The site on this amidophosphoribosyltransferase posed a mixed chemical problem. It consisted mostly of loops, where nonpolar side chains lay among polar groups, so a binder had to cover greasy surface while replacing the hydrogen bonds of any water it displaced.

Target: MRNMRMFKETIEYALNLLFPIHCLHCGTSGALLCPRCIATIPSIPPPICRHCGNPLGRGERCLPCQYLPLRLSGLRVASSYREPLRSTIHALKYEGKRQLGEPLGCLLAQAYQRYGMQSDLIIPVPLHHERLQRRGYNQAQVLATICARQLNIPLVPTLLTRVRTTSTQVQLSAYERRINLQGAFQCQHGSTNTIIRNRRILIIDDVCTTGATLEACAAPLIAAGAKNVWGLVLARPTVTNYTTAT

Starting nanobody: EVQLVESGGGLVKPGGSLRLSCAASGRTFSLYTMAWFRQAPGKEREFVSAIFRGGRTFYADSVKGRFTISRDNAKNSLYLQMNSLRAEDTAVYYCAAIRDNTLSDTSSEYDYWGQGTLVTVSS

Predicted complex (target, then binder):
Amino acid sequence: MRNMRMFKETIEYALNLLFPIHCLHCGTSGALLCPRCIATIPSIPPPICRHCGNPLGRGERCLPCQYLPLRLSGLRVASSYREPLRSTIHALKYEGKRQLGEPLGCLLAQAYQRYGMQSDLIIPVPLHHERLQRRGYNQAQVLATICARQLNIPLVPTLLTRVRTTSTQVQLSAYERRINLQGAFQCQHGSTNTIIRNRRILIIDDVCTTGATLEACAAPLIAAGAKNVWGLVLARPTVTNYTTAT
Amino acid sequence: EVQLVESGGGLVKPGGSLRLSCAASGRTFSLYTMAWFRQAPGKEREFVSAIFRGGRTFYADSVKGRFTISRDNAKNSLYLQMNSLRAEDTAVYYCAAIRDNTLSDTSSEYDYWGQGTLVTVSS
Repeated sequence: MRNMRMFKETIEYALNLLFPIHCLHCGTSGALLCPRCIATIPSIPPPICRHCGNPLGRGERCLPCQYLPLRLSGLRVASSYREPLRSTIHALKYEGKRQLGEPLGCLLAQAYQRYGMQSDLIIPVPLHHERLQRRGYNQAQVLATICARQLNIPLVPTLLTRVRTTSTQVQLSAYERRINLQGAFQCQHGSTNTIIRNRRILIIDDVCTTGATLEACAAPLIAAGAKNVWGLVLARPTVTNYTTAT
Repeated sequence: EVQLVESGGGLVKPGGSLRLSCAASGRTFSLYTMAWFRQAPGKEREFVSAIFRGGRTFYADSVKGRFTISRDNAKNSLYLQMNSLRAEDTAVYYCAAIRDNTLSDTSSEYDYWGQGTLVTVSS
């Protein structure tokens, strides 16, 4: 760890001389997300919903999870969807800033450890074919790669594939989105039984709104005999905010 | 760069045993996920077993309980103990490696390959 950190810092310094970089949030040169800005990204304070990881004022489960829980073992969230995290995620997704995967993947690994999660395998949410063409990489896979390395947990990037395009209509309710995504993902048939059966599987994505994508990813894994399936994301953009909003 | 060399193939009767070895060059062996694949005549290359760099093992259903994968990082060696061999196990067996934390049962994911060693199970 120490030697890799020093080597990485030396490379980043040399690249800054050739290709100047500044922190996306504060403008300080030397990194796209500087250590001071990283330090402002908070953990989510307890209590949290035992199922979906949303902050609670009190209790064990939020109202949506009492009423219509997502069909996976649980979901955890690394931080609030606020600056500097929001802009950093945007840059990873849309501005080609792939190197932001390192600090963001480390945040996921830290959240994994903080929540005491126990997984045997890590997989990324597969990206839409259209978006992969446009973006050039799968941001969930970039994040999952770093997270898996930090945790020394096997990454299985090809375990799931997206097998159909789904509607992106912004007016879908949470329930309608869950229906729209049914059957959108498949495991690789035959050989995936060697990897899935009786394994604890962690699905990584950058963000999660309703959780419908994670639920849709979990369904074929559960059907193939996974012991449990958890999701871990950097943040949840609020669709309907029943907690304090700022 | 890594070179992988398999050995231990041969002719064996049904029900017999063989132990395959794969010698890896270089001191980075401990950083790799190692795997065995096999290819029977006229068939596609198929996954047999993998061992993650942390020691976790994975097996194709067709070989579970009969084959055991292991590694010795001090000797830069990968092994496949094959017991209760069947005619259907006849194939060329390949050692494969991929760096870092990646694990896969898909052959296209592996960066480094050996030349193969032939196993024939025949009476």

All structures and changes in binding were computed, and none was checked by experiment. Residues are numbered sequentially along each chain, without an antibody scheme.

At the start, the binder's CDR2 loop laid Phe52 against target Asn152, Ile153 and Pro154, while Asn101 and Leu103 in CDR3 paired their backbones with that of target Leu155. This design was the first lead, and each mutant was built on and compared with the current lead.

## Mutant 1: Phe52Leu and Thr106Asp

Phe52Leu in CDR2 with Thr106Asp in CDR3 was predicted to be very harmful. Phe52 had covered target Asn152 through Pro154, whereas Thr106 had no steady partner. The mutant could not be placed reliably on the target, and either the lost ring or the added charge could have been responsible.

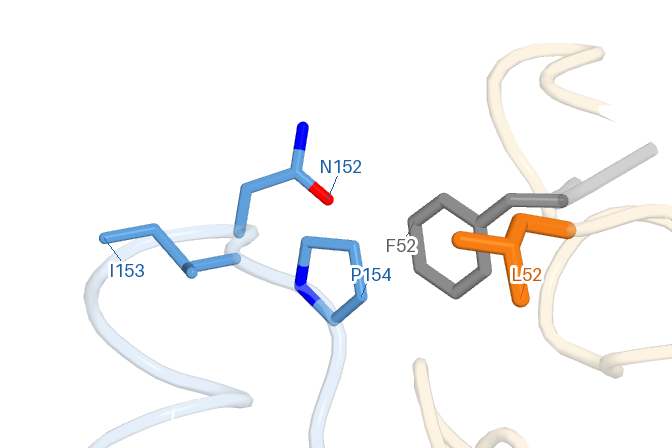
Phe52Leu is shown beside target Asn152, Ile153 and Pro154, with the old side chain gray, the new one orange and target residues blue. Here and below, any dashes link polar atoms that lie close in one sampled model; only those that persist from model to model count as bonds in the text.

## Mutant 2: Arg53Lys

Arg53Lys in CDR2 was predicted to be harmless but no improvement, and was not kept. Arginine had grazed target Arg149 and Asn152; lysine grazed only Asn152, and binder Asn101 stopped packing against target Ala148. Preserving the charge at a peripheral position probably disturbed little.

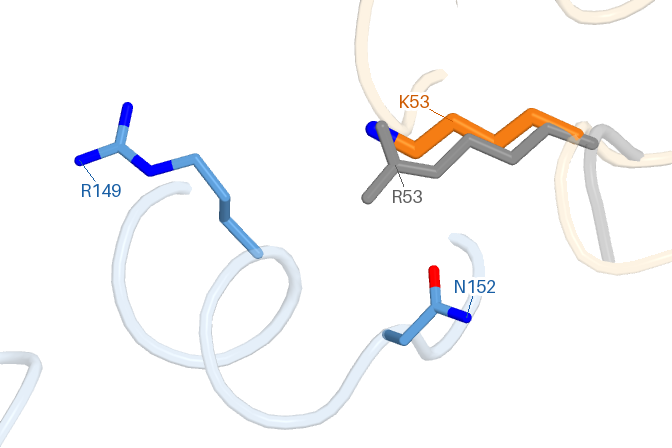
Arg53Lys is shown near target Arg149 and Asn152.

## Mutant 3: Asn101Leu

The prediction for Asn101Leu in CDR3 was neutral, leaving the current lead unchanged. Leucine lost asparagine's hydrogen bonds to the backbone of target Ala148 and Ile153, and binder Asp105 lost its bond to target Ser191. Packing against target Ala148 and Arg149 survived, as did the backbone pairing with Leu155, suggesting that the side-chain amide was dispensable.

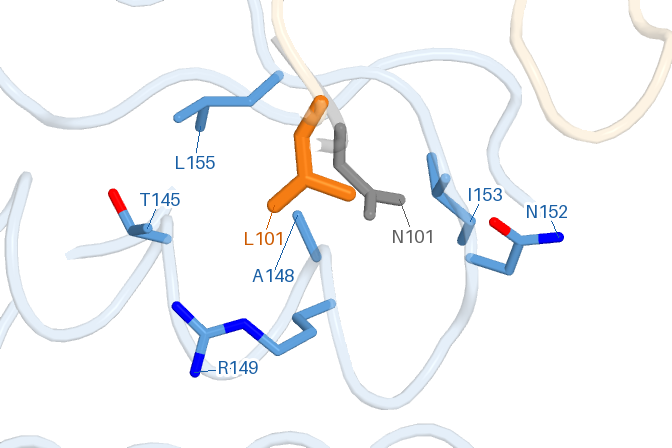
Asn101Leu is shown among target Ala148, Arg149, Ile153 and Leu155.

## Mutant 4: Phe52Leu

On its own, Phe52Leu was predicted to be very harmful. No dependable binding arrangement remained, so this mutation sufficed to reproduce the first mutant's failure. A flat aromatic ring probably covered target Asn152, Ile153 and Pro154 in a way that the smaller, branched leucine could not.

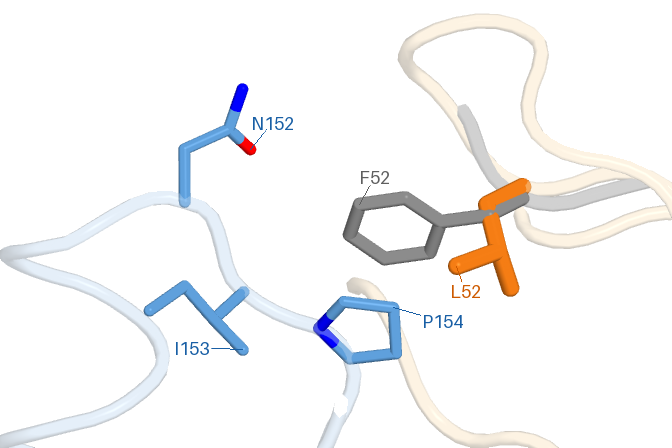
Phe52Leu is overlaid on the earlier design's pose, beside target Asn152, Ile153 and Pro154.

## Mutant 5: Arg56Ser and Tyr59Phe

Together, Arg56Ser and Tyr59Phe in CDR2 were predicted to be helpful, and this mutant became the current lead. Arg56 had hydrogen-bonded to the backbone of target Asp120 and rested against Asp120 and Pro154, yet serine made no lasting contact. Either ring at position 59 only brushed target Thr194. These contacts did not explain the gain, and neither mutation was tested alone.

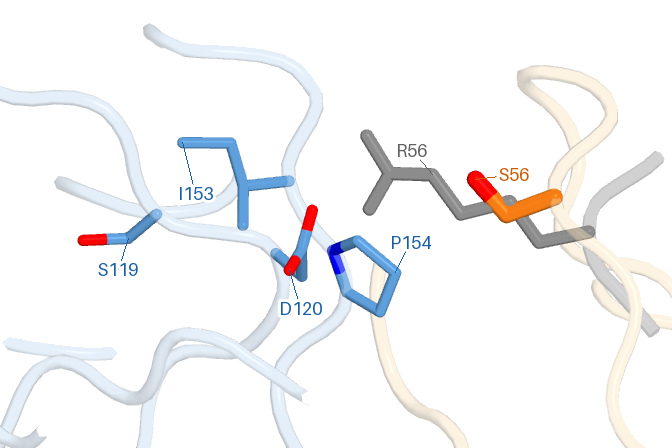
Arg56Ser is shown near target Ser119, Asp120, Ile153 and Pro154.

## Mutant 6: Leu31Ile

Leu31Ile in CDR1 was predicted to make no real difference and was set aside. Neither isomer engaged the target steadily, so this small change of shape probably had little to act on.

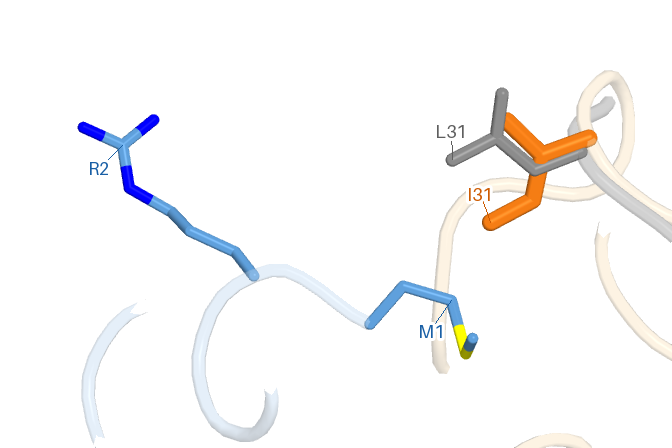
Leu31Ile is shown with target Met1 and Arg2.

## Mutant 7: Arg27Gln and Arg99Leu

Combining Arg27Gln in CDR1 with Arg99Leu in CDR3 was predicted to be harmful. Position 27 had no stable contact before or after, and position 99 lost only a glancing touch on target Arg2. Removing two positive charges may have altered electrostatics or loop shape, but the contacts offered little explanation.

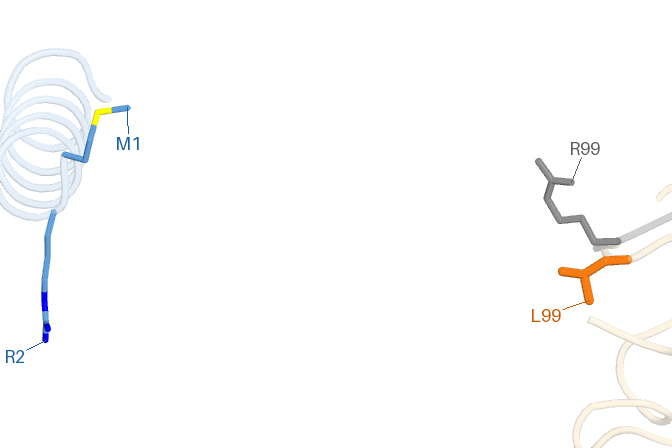
Arg99Leu is shown with target Met1 and Arg2.

## Mutant 8: Gly54Asp and Arg99Lys

Gly54Asp in CDR2 plus Arg99Lys in CDR3 was predicted to be severely harmful. The original residues had only skimmed target Asn152 and Arg2, respectively, yet the mutant had no reliable placement. Glycine allows tight turns and close approaches that aspartate may have prevented, although the lysine could also have contributed.

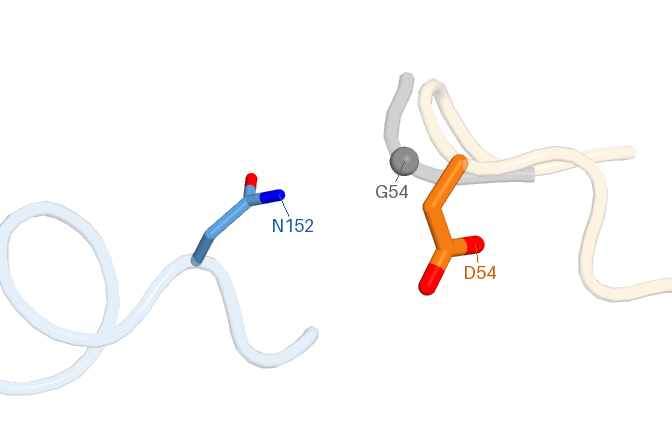
Gly54Asp is shown beside target Asn152.

## Mutant 9: Arg53Lys and Thr106Ile

Arg53Lys returned alongside Thr106Ile in CDR3, and the pair was predicted to be helpful. Both entered the current lead. Position 53 still grazed target Asn152. Thr106 had lightly touched target Thr158 and Gln188, whereas isoleucine settled against Gln188; binder Asp105 meanwhile lost contact with target Ile195. Because Arg53Lys alone had been neutral earlier, the likelier source of the gain was the larger nonpolar side chain at 106, which could cover more of the glutamine.

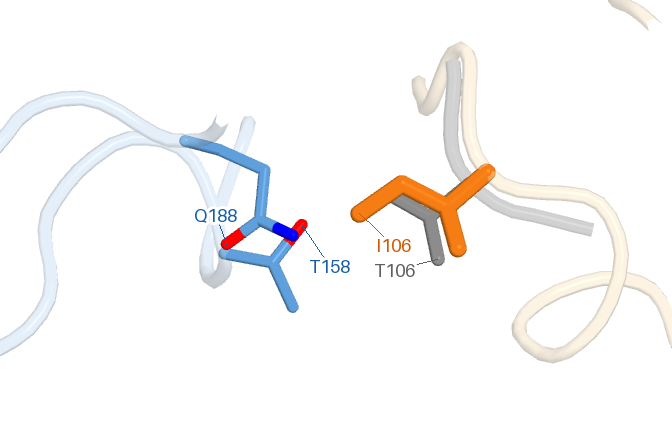
Thr106Ile is shown with target Thr158 and Gln188.

## Mutant 10: Glu109Thr

A harmful effect was predicted for Glu109Thr in CDR3. Glutamate had lain against target Thr158, which the shorter threonine scarcely reached. Binder Ser104 and Ile106 gained contacts with Thr158, and Asp105 regained target Ile195. In the framework, however, Phe47 let go of target Thr194, and Asp61 lost its hydrogen bond and packing with target Asn193. The binder seemed to have shifted at a net cost.

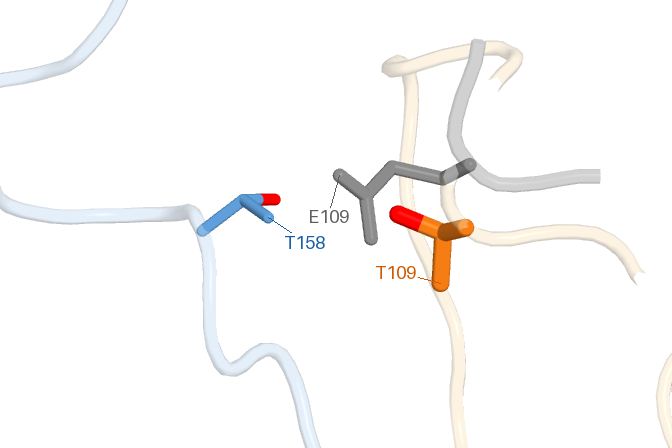
Glu109Thr is shown beside target Thr158.

## Mutant 11: Phe59Thr and Ile106Pro

Phe59Thr in CDR2 and Ile106Pro in CDR3 were together predicted to be very harmful. Phe59 had brushed target Thr194 and Ile106 had covered target Gln188, but the mutant gave no trustworthy complex. Proline restricts the backbone and may have distorted CDR3, while losing the ring may have unsettled CDR2.

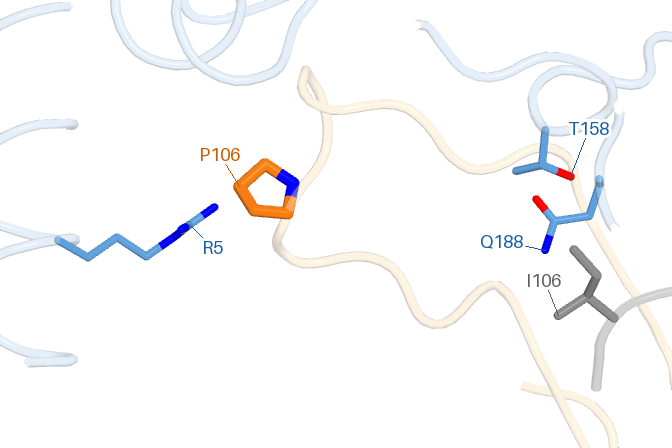
Ile106Pro is overlaid on the earlier design's pose, near target Arg5, Thr158 and Gln188.

## Mutant 12: Asp105His

Asp105His in CDR3 was predicted to be helpful and joined the current lead. Aspartate had hydrogen-bonded to target Ser191 and leaned on Thr194. Histidine instead lay against target Gln188, Gly190 and Ser191 and hydrogen-bonded to the backbone of His189. Its polar ring apparently suited this loop by offering both a flat surface and a bonding partner, even though binder Leu103 lost contact with target Pro154.

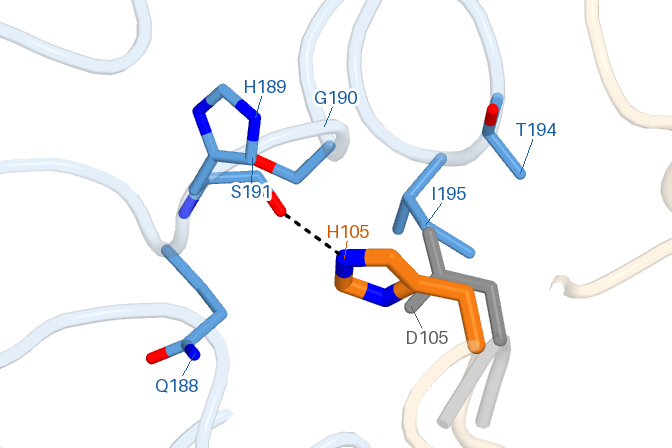
Asp105His is shown among target Gln188, His189, Gly190, Ser191 and Thr194.

## Mutant 13: Phe52Tyr and Gly54Tyr

The CDR2 pair Phe52Tyr and Gly54Tyr was predicted to be strongly harmful. Both original residues had lain by target Asn152, with Phe52 also covering Ile153 and Pro154, and no credible binding arrangement remained. A buried hydroxyl at 52 or crowding at 54 could have been the cause.

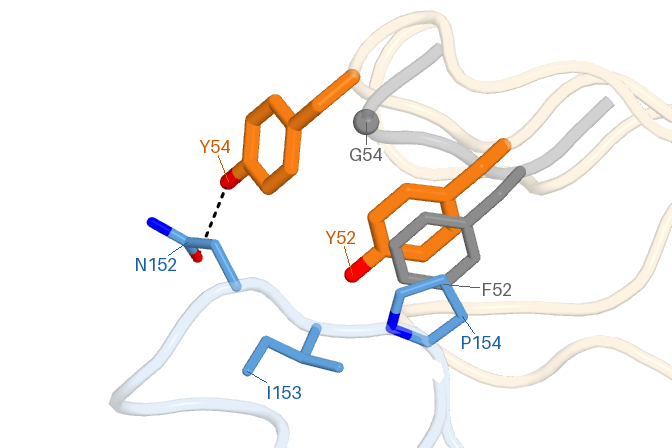
Phe52Tyr and Gly54Tyr are shown with target Asn152, Ile153 and Pro154.

## Mutant 14: Arg27Trp and Asp100Ser

For Arg27Trp in CDR1 with Asp100Ser in CDR3, the predicted effect was very harmful. Position 27 still had no steady partner, while position 100 lost a faint contact with target Arg149, and perhaps a charge attraction. Binder Asp61 and Lys64 lost hydrogen bonds to target Asn193, and His105 traded target Gln188 for Thr192. New contacts with target Pro154 and Thr194 apparently did not compensate, and neither mutation could be blamed alone.

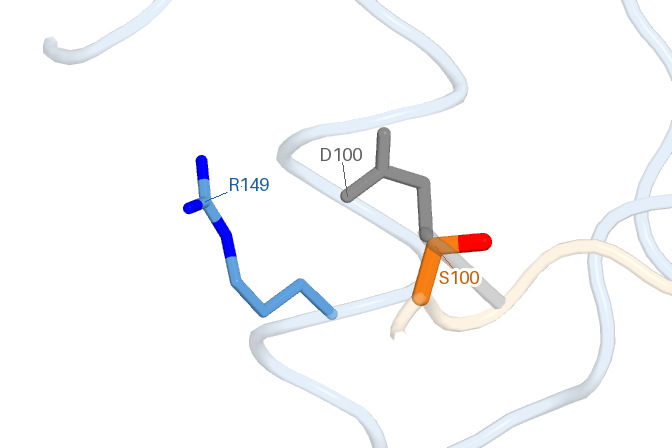
Asp100Ser is shown near target Arg149.

## Mutant 15: Lys53Thr and Phe59Gln

Lys53Thr with Phe59Gln, both in CDR2, was predicted to be highly harmful. Threonine turned a light touch on target Asn152 into a hydrogen bond, and position 59 still grazed target Thr194. The contacts thus left the loss unexplained: an added hydrogen bond did not guarantee better predicted binding.

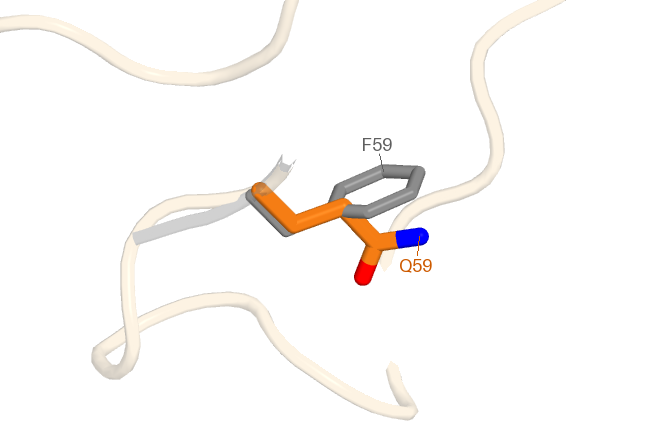
Phe59Gln is shown with no target residue close enough to draw.

## Mutant 16: Thr102Val and Leu103Lys

In CDR3, Thr102Val with Leu103Lys was predicted to be very harmful. Thr102 had rested on target Pro157, and Leu103 on Val156 while pairing with the Leu155 backbone. The mutant could not be positioned with confidence. Burying lysine's charge on this nonpolar stretch was a plausible cause, though the valine's effect was not separated.

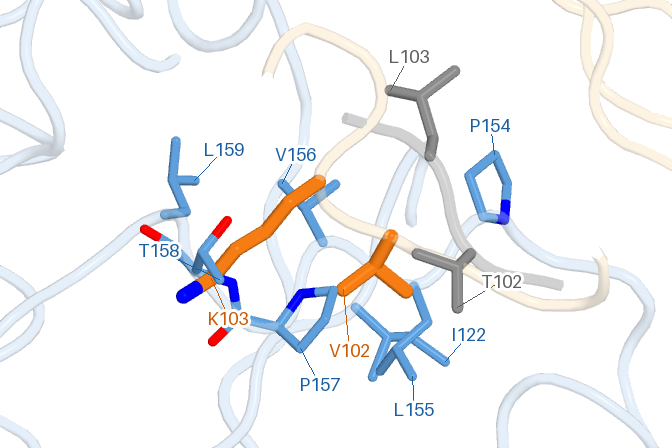
Thr102Val and Leu103Lys are overlaid on the earlier design's pose, along target Pro154 through Leu159.

## What the target favored

The best design was mutant 12, carrying Arg53Lys, Arg56Ser, Tyr59Phe, Asp105His and Thr106Ile. It was predicted to bind far better than the starting nanobody, with moderate confidence in the modelled interface.

Final nanobody: EVQLVESGGGLVKPGGSLRLSCAASGRTFSLYTMAWFRQAPGKEREFVSAIFKGGSTFFADSVKGRFTISRDNAKNSLYLQMNSLRAEDTAVYYCAAIRDNTLSHISSEYDYWGQGTLVTVSS

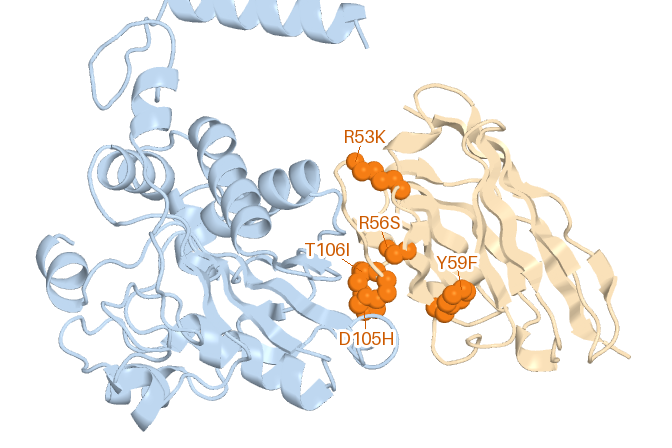
The final complex is shown with the target pale blue, the binder pale orange and side chains that differ from the start as orange spheres.

The predictions favored phenylalanine at binder position 52, over target Asn152 through Pro154. They also favored designs in which positions 101 and 103 paired with the target Leu155 backbone, with asparagine or leucine at 101 and with Thr102 and Leu103 retained. Near target Gln188 they preferred histidine's polar ring at 105 and, probably, nonpolar isoleucine at 106, while glutamate served better than threonine at 109. Binder Phe47, Phe58, Asp61 and Lys64 completed the interface around target Asn193 through Arg199, but were never varied.

The clearest change to avoid was shrinking Phe52 to leucine. With less certainty, because they came in pairs, the predictions also disfavored replacing Gly54 or Asp100, removing the ring at 59, and introducing lysine at 103 or proline at 106.